Reading an Interface Between a Nanobody and a YoeB Family Toxin

A binder for this site has to satisfy two kinds of surface at once. One part is an exposed strand edge with greasy and aromatic side chains nearby; the other is a pair of helices on which acidic and basic residues sit close together. A side chain that suits one neighbor can easily offend the next. The target is a type II toxin-antitoxin system YoeB family toxin from Loigolactobacillus, and the binder is a nanobody. All structures and binding effects here are computed; nobody has made or tested any of these proteins.

Target sequence, possibly one domain of the toxin: MGNFKVLEHHSITKQRTKLAQAQLLNIYEHILDQLADNPFTQNYQMELLEPRNKRPKTYSMRINNQHRVVYTVDKATKTVRVWSAWTHYEKTVKQLKQ

Starting nanobody sequence: QVKLEESGGGSVQAGGSLRLSCAASGHTGSISSAGWFRQVPGKEREGVARISRGGGSTWYADSVRDRFTISQDNAKNTVYLQMNSLKLEDTAIYYCTLLLRDSSGEWGVYYVWGQGTQVTVSS

Residues are numbered sequentially along each chain. In the starting model, the binder's third loop (CDR3) does most of the work. Its W107 covers the target's L7, E8, H9, R81 and W83, while E106 and G108 form backbone hydrogen bonds with H10 and E8. In CDR2, the binder's R50 forms a salt bridge with the target's E29, and W59 rests on N26. Each round below changes the parent sequence, meaning the best design so far.

The first round combines S33Y in CDR1 with L99V and Y110R in CDR3. The predicted effect is strongly positive, and all three changes enter the parent sequence. The old Y110 only grazes the target's V6. R110 forms salt bridges with the target's E29 and D33 and packs on V6 and L32, although it also sits near the like charge of R16. Y33 now packs on R16, where S33 made only slight contact with E29, and V99 touches the target as lightly as L99 did. The whole pose shifts, so credit cannot be divided, but a positive charge facing two acids is a likely contributor.

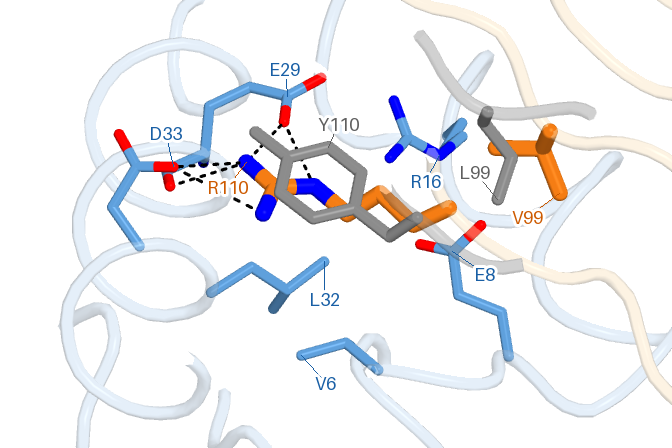
Y110R and L99V near the target's V6, E8, R16, E29, L32 and D33, with the old side chains in gray, the new ones in orange and the target's residues in blue. The close-ups each come from a single predicted structure, whose polar contacts are dashed; the text counts only contacts that most of the models share.

The next round brings R50G and S52A in CDR2 together with W107F in CDR3. Computed binding goes up again, by a clear margin, and the parent sequence takes on all three. F107 packs on the same target residues as the tryptophan did: L7, E8, H9, R81 and W83. R50, which had come to rest on the target's L25 after the first round, gives way to a glycine with no steady contact, and A52 lightly touches T13 and T17. Elsewhere, the binder's F37 now packs on L25 and W59 on A20. Perhaps the smaller side chains let the binder settle closer, though the round does not separate them.

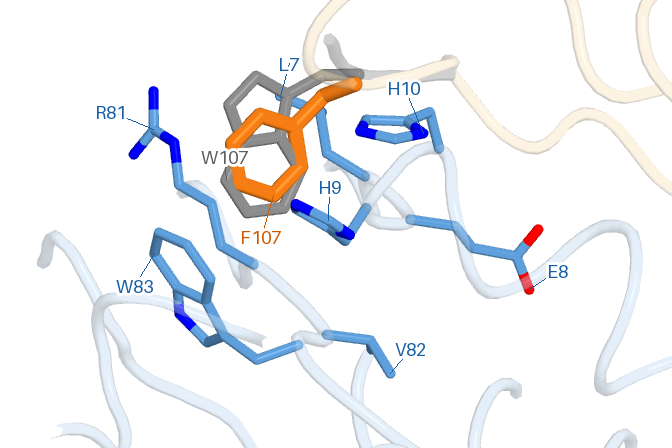
W107F beside the target's L7, E8, H9, H10, R81, V82 and W83.

Two CDR2 positions change in the following round, R53I and S57G. The predicted effect is positive, again clearly so, and both are carried forward. Neither residue gains much itself: I53 brushes the target's T13 as R53 did, and G57 brushes T17 as S57 did. The differences lie next door, where A52 now packs on T13 and the backbone of G56 hydrogen-bonds to T17. The binder's R45 loses its hydrogen bond to H30. Glycine's small size may help the loop sit close to T17, but that is only an inference.

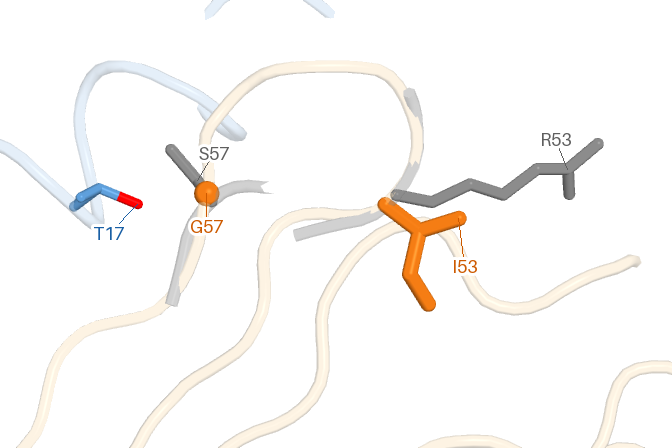
R53I and S57G near the target's T17.

Now S32Q and Y33Q in CDR1 are paired with F107N in CDR3. Computed binding drops sharply, and the parent sequence stays as it is. The model no longer places the binder with confidence, so the new contacts cannot be read. In the parent, Y33 packs on the target's R16 and F107 covers L7 and W83, among others. Trading two aromatic rings for polar side chains probably removes packing that this surface needs, though the round cannot say which loss matters more.

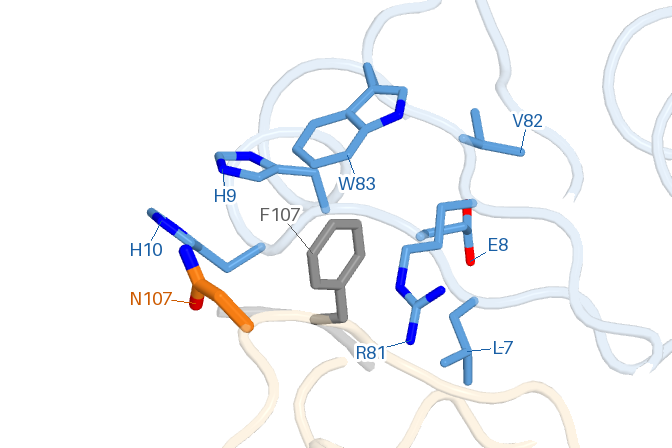
F107N near the target's L7, E8, H9, H10, R81, V82 and W83.

G55Y in CDR2 and V109L in CDR3 come next. The predicted effect is negative, though not drastic, and neither change is kept. Y55 gains packing on the target's K14, which G55 hardly reached, and L109 still packs on K5 and L7 as V109 did. The binder's W113 loses its hydrogen bond to D33. The local contacts look equal or better, so they do not explain the decline; extra bulk at either position may carry a cost.

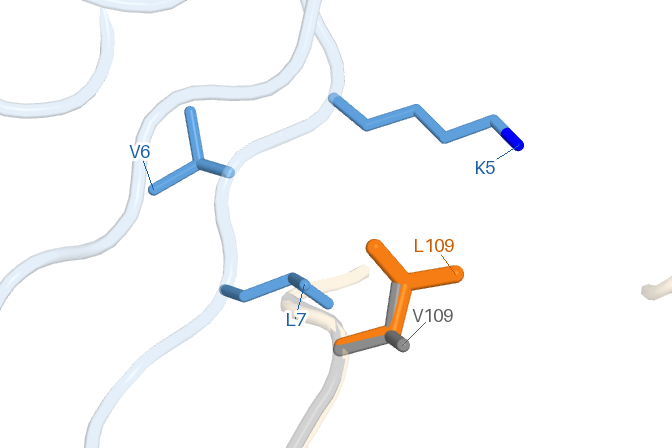
V109L near the target's K5, V6 and L7.

Y33W and R110G are tried together. Computed binding falls a long way, and the parent sequence is unchanged. W33 packs on the target's R16 and also reaches L25, so aromatic contact survives there. G110, by contrast, only grazes L7, and the salt bridges that R110 made with E29 and D33 are gone. The backbone bond from G56 to T17 disappears too. The likeliest reason is the lost charge, since glycine has no side chain to offer the two acids.

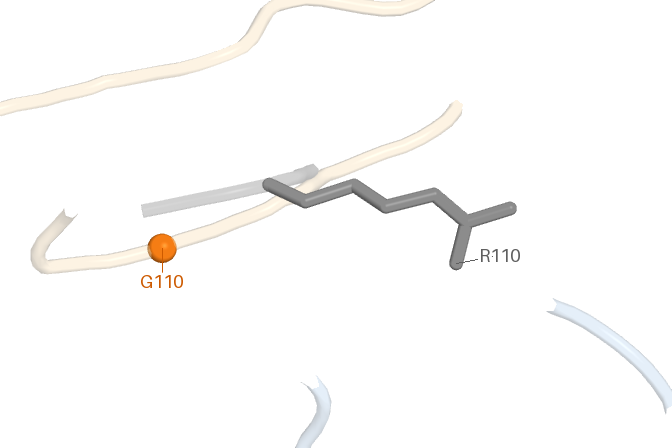
R110G, with the old binder laid onto the new pose and no target residue close enough to be drawn.

The next combination is S32G in CDR1, G57F in CDR2 and D102M in CDR3. The prediction is much worse, and the parent sequence stands. F57 packs on the target's K14, while G32 still only brushes T13 and M102 loses the faint contact D102 had with L7. In exchange, the G56 backbone bond to T17 is lost, as are W113's contacts with D33. Phenylalanine's bulk may hold the loop away from T17, although the three changes were never separated.

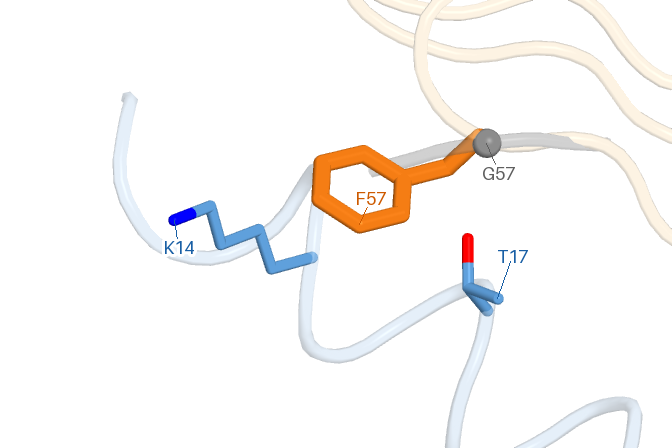
G57F near the target's K14 and T17.

Three CDR3 positions change at once: T97H, E106V and V109Y. The predicted effect is negative to a moderate degree, and none is adopted. H97 gains packing on the target's E29, and Y109 still packs on K5 and L7. V106 keeps the backbone pairing with H10 but loses the salt bridge that E106 makes with K94. Valine has no charge to offer a lysine, which may account for part of the drop.

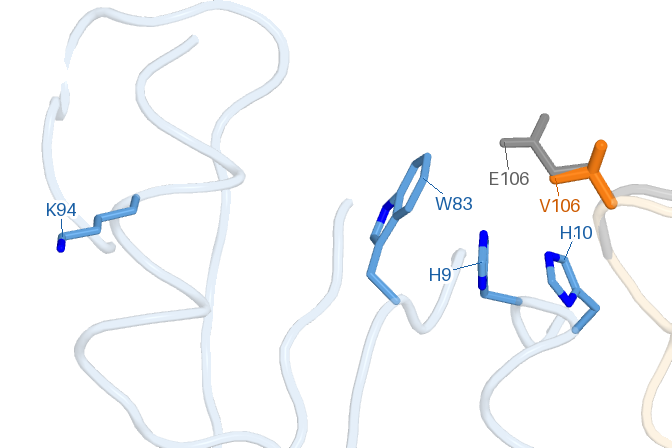
E106V near the target's H9, H10, W83 and K94.

A52Q, G105T and R110N form another set. Computed binding goes down steeply, and the parent sequence is retained. Q52 packs on the target's T13 and K14, and its side chain adds a hydrogen bond to the backbone of K14. T105 loses its slight contact with H10. N110 keeps the backbone pairing with V6 but gives up both salt bridges, packing on E8 instead. Asparagine is polar yet uncharged, so it is probably a poor stand-in for arginine beside E29 and D33.

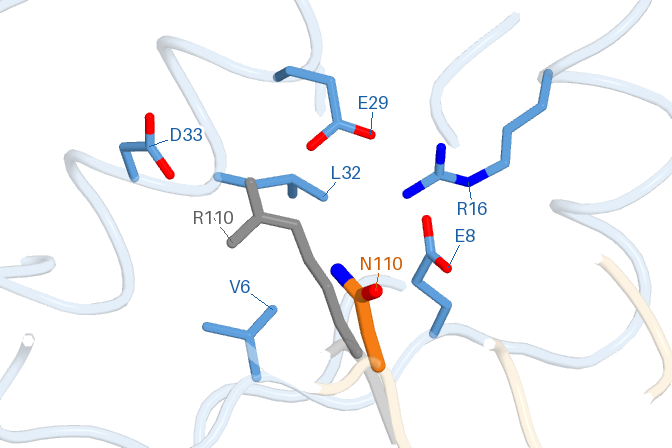
R110N near the target's V6, E8, R16, E29, L32 and D33.

I53E in CDR2 is combined with G105L in CDR3. Computed binding is essentially level with the parent sequence, which therefore remains in place. E53 touches the target's T13 as lightly as I53 did, and L105 has no steady contact. Around them, the binder's R45 bonds to N26, R101 packs on H10 and E106 bonds to H9. Side chains that hardly meet the target may simply matter little, though two small opposing effects could also cancel.

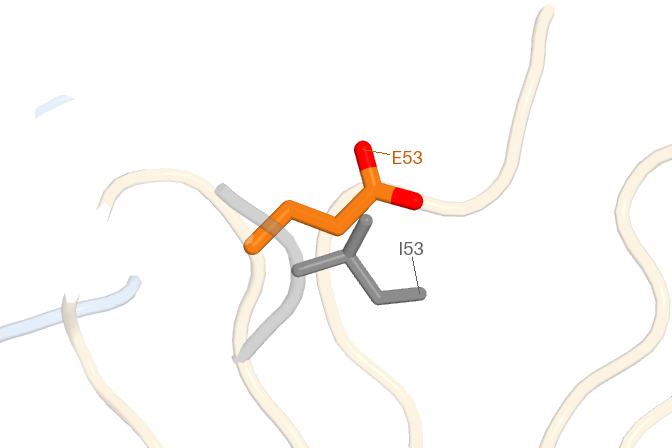
I53E, with no target residue close enough to be drawn.

Asparagine then goes in at two places, as Y33N and R110N. The predicted effect is strongly negative, and both are dropped. On paper the contacts look busy: N33 hydrogen-bonds to the target's T13 and packs on T13 and R16, while N110 hydrogen-bonds to R16 and E29 and packs on L32. What is missing is the ring at 33 and the charge at 110. Neutral hydrogen bonds apparently do not make up for those losses, whichever weighs more.

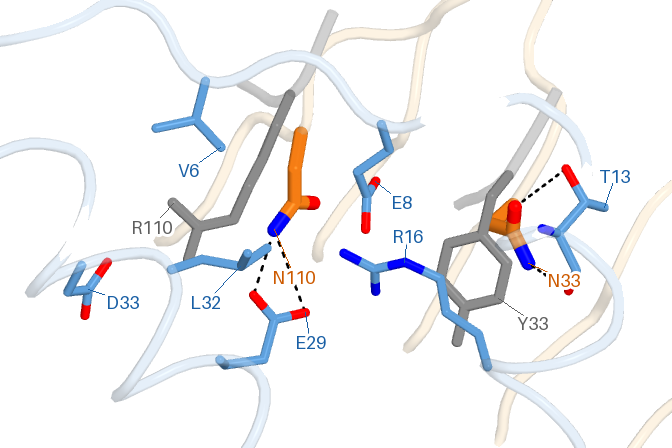
R110N and Y33N near the target's V6, E8, T13, R16, E29, L32 and D33.

Neighboring CDR3 residues change in E106Q and F107A. Computed binding collapses, and the parent sequence is kept. Neither Q106 nor A107 has a steady contact with the target, and the binder adopts a different pose. The salt bridge to K94 and the packing over L7, H9 and W83 both vanish. Alanine is too small to fill the space of a phenylalanine ring, which may be what frees the binder to move, but the glutamine could contribute as well.

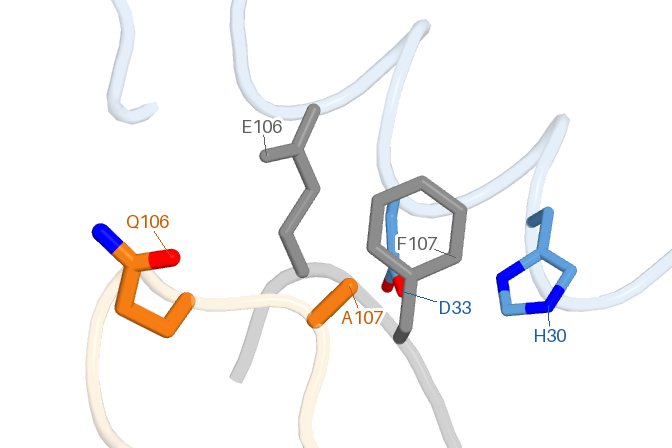
F107A and E106Q, with the old binder laid onto the new pose, near the target's H30 and D33.

Y33T, G55D and V112Y span all three loops. The prediction is far worse, and nothing is carried forward. T33 still packs on the target's R16 and adds T13, D55 forms a new salt bridge with K14, and Y112 packs on D33 and A36. Meanwhile R110 loses its side-chain bond to the backbone of E29, and the binder's E44 and W113 lose hydrogen bonds to H30 and D33. The large tyrosine at 112 may disturb these neighbors, but the round does not isolate it.

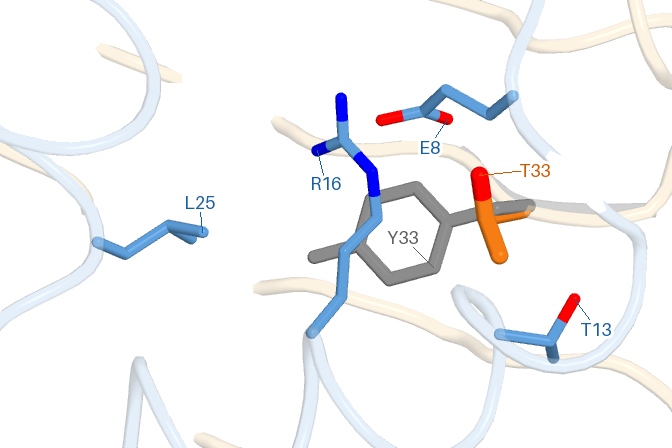
Y33T near the target's E8, T13, R16 and L25.

G55M joins F107Y and V109I. Computed binding again goes down by a large amount, leaving the parent sequence as before. M55 finds no steady contact, Y107 packs only on the target's H9, and I109 moves from K5 and L7 to E8 and H10. The pose shifts, and the G56 backbone bond to T17 is lost. Tyrosine differs from phenylalanine by one polar hydroxyl group, which may fit poorly against L7 and W83, though its partners could share the blame.

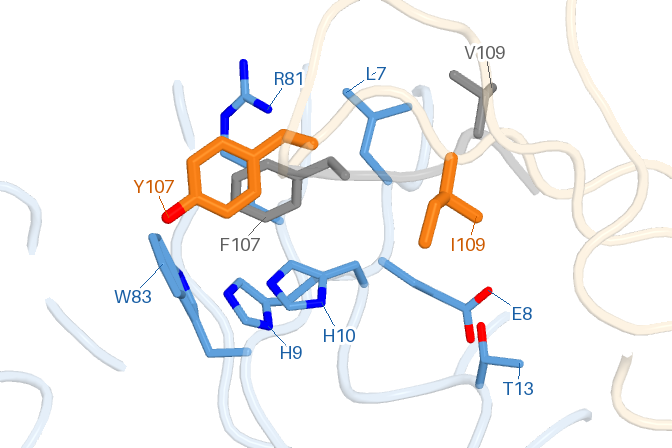
F107Y and V109I near the target's L7, E8, H9, H10, T13, R81 and W83.

The next set is S32T, G105Y and R110P. The predicted effect is heavily negative, and the parent sequence does not change. T32 gains a hydrogen bond to the target's T13, and Y105 makes no steady contact. P110 packs on L7 but has neither the salt bridges nor the backbone bond with V6 that R110 provides. Once more the acids E29 and D33 lose their positively charged partner, the most probable reason for the fall.

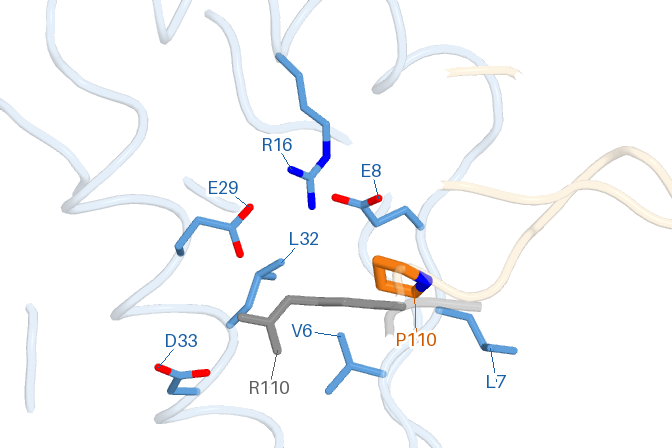
R110P near the target's V6, L7, E8, R16, E29, L32 and D33.

Y33D is paired with V99H. Computed binding drops far below the parent sequence, which is kept. This is a puzzling result, because D33 forms a salt bridge with the target's R16 and a hydrogen bond to T13, and H99 hydrogen-bonds to E8 and R16. Against that, A52 no longer packs on T13, and R110 no longer packs on V6. These contacts do not fully explain so large a drop; the lost aromatic ring at 33 is one candidate.

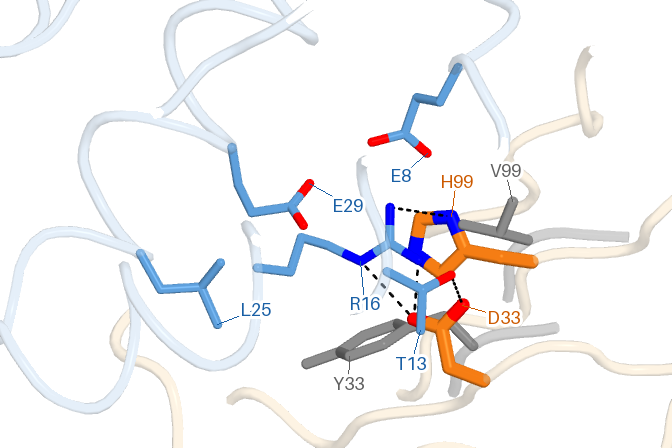
Y33D and V99H near the target's E8, T13, R16, L25 and E29.

A52S and G57S in CDR2 accompany R110Y in CDR3. The predicted effect is strongly negative, and the parent sequence holds. S52 and S57 each gain a hydrogen bond, to the backbone of the target's T13 and to T17. Y110, however, only grazes V6, and the salt bridges to E29 and D33 are lost, along with F37's packing on L25. An uncharged tyrosine cannot pair with the acids, which probably outweighs the two small polar gains.

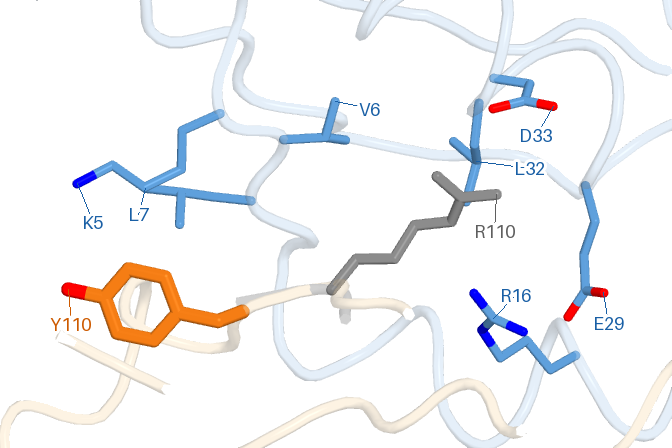
R110Y near the target's K5, V6, L7, R16, E29, L32 and D33.

The best design overall is therefore the parent sequence as it stood after R53I and S57G. It carries S33Y, R50G, S52A, R53I, S57G, L99V, W107F and Y110R, and its computed binding is far better than that of the starting nanobody.

Final nanobody sequence: QVKLEESGGGSVQAGGSLRLSCAASGHTGSISYAGWFRQVPGKEREGVAGIAIGGGGTWYADSVRDRFTISQDNAKNTVYLQMNSLKLEDTAIYYCTLVLRDSSGEFGVRYVWGQGTQVTVSS

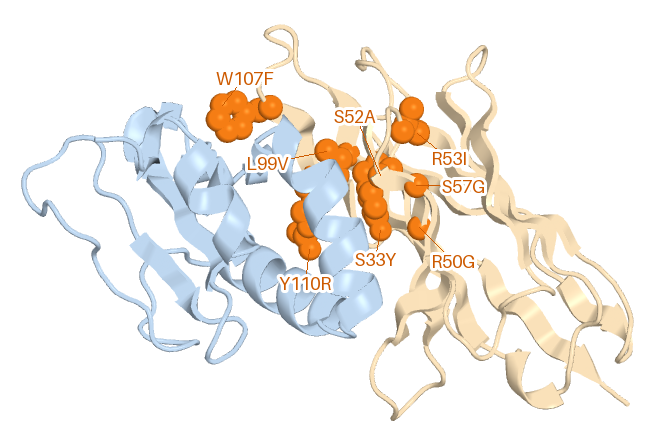
The whole final complex, with the target in pale blue, the binder in pale orange and the side chains that differ from the start as orange spheres.

What does this target want from a binder? The predictions favor a positive charge at binder position 110, where arginine meets the target's E29 and D33. Glycine, asparagine, proline and tyrosine there all belong to sets that fall sharply. Position 107 favors a large, nonpolar-leaning aromatic: tryptophan and then phenylalanine serve in successive parents, while asparagine, alanine and tyrosine appear only in sets that do badly. At 33, tyrosine against the target's R16 is the best choice seen. Tryptophan, glutamine, asparagine, threonine and aspartate all come with large losses, but always alongside other changes.

Position 106 favors an acid that can pair with the target's K94, and 109 a valine against K5 and L7, though no test isolates either. In CDR2, small residues at 52, 55 and 57 look safest, with the backbone of G56 free to bond to T17. Position 53 seems tolerant, since isoleucine and glutamate give similar predictions in the one comparison available.

What to avoid is trading the charge at 110 or the rings at 33 and 107 for a few new hydrogen bonds. Several changes gain contacts and still lose predicted binding, so a longer list of contacts is no guarantee of a better design.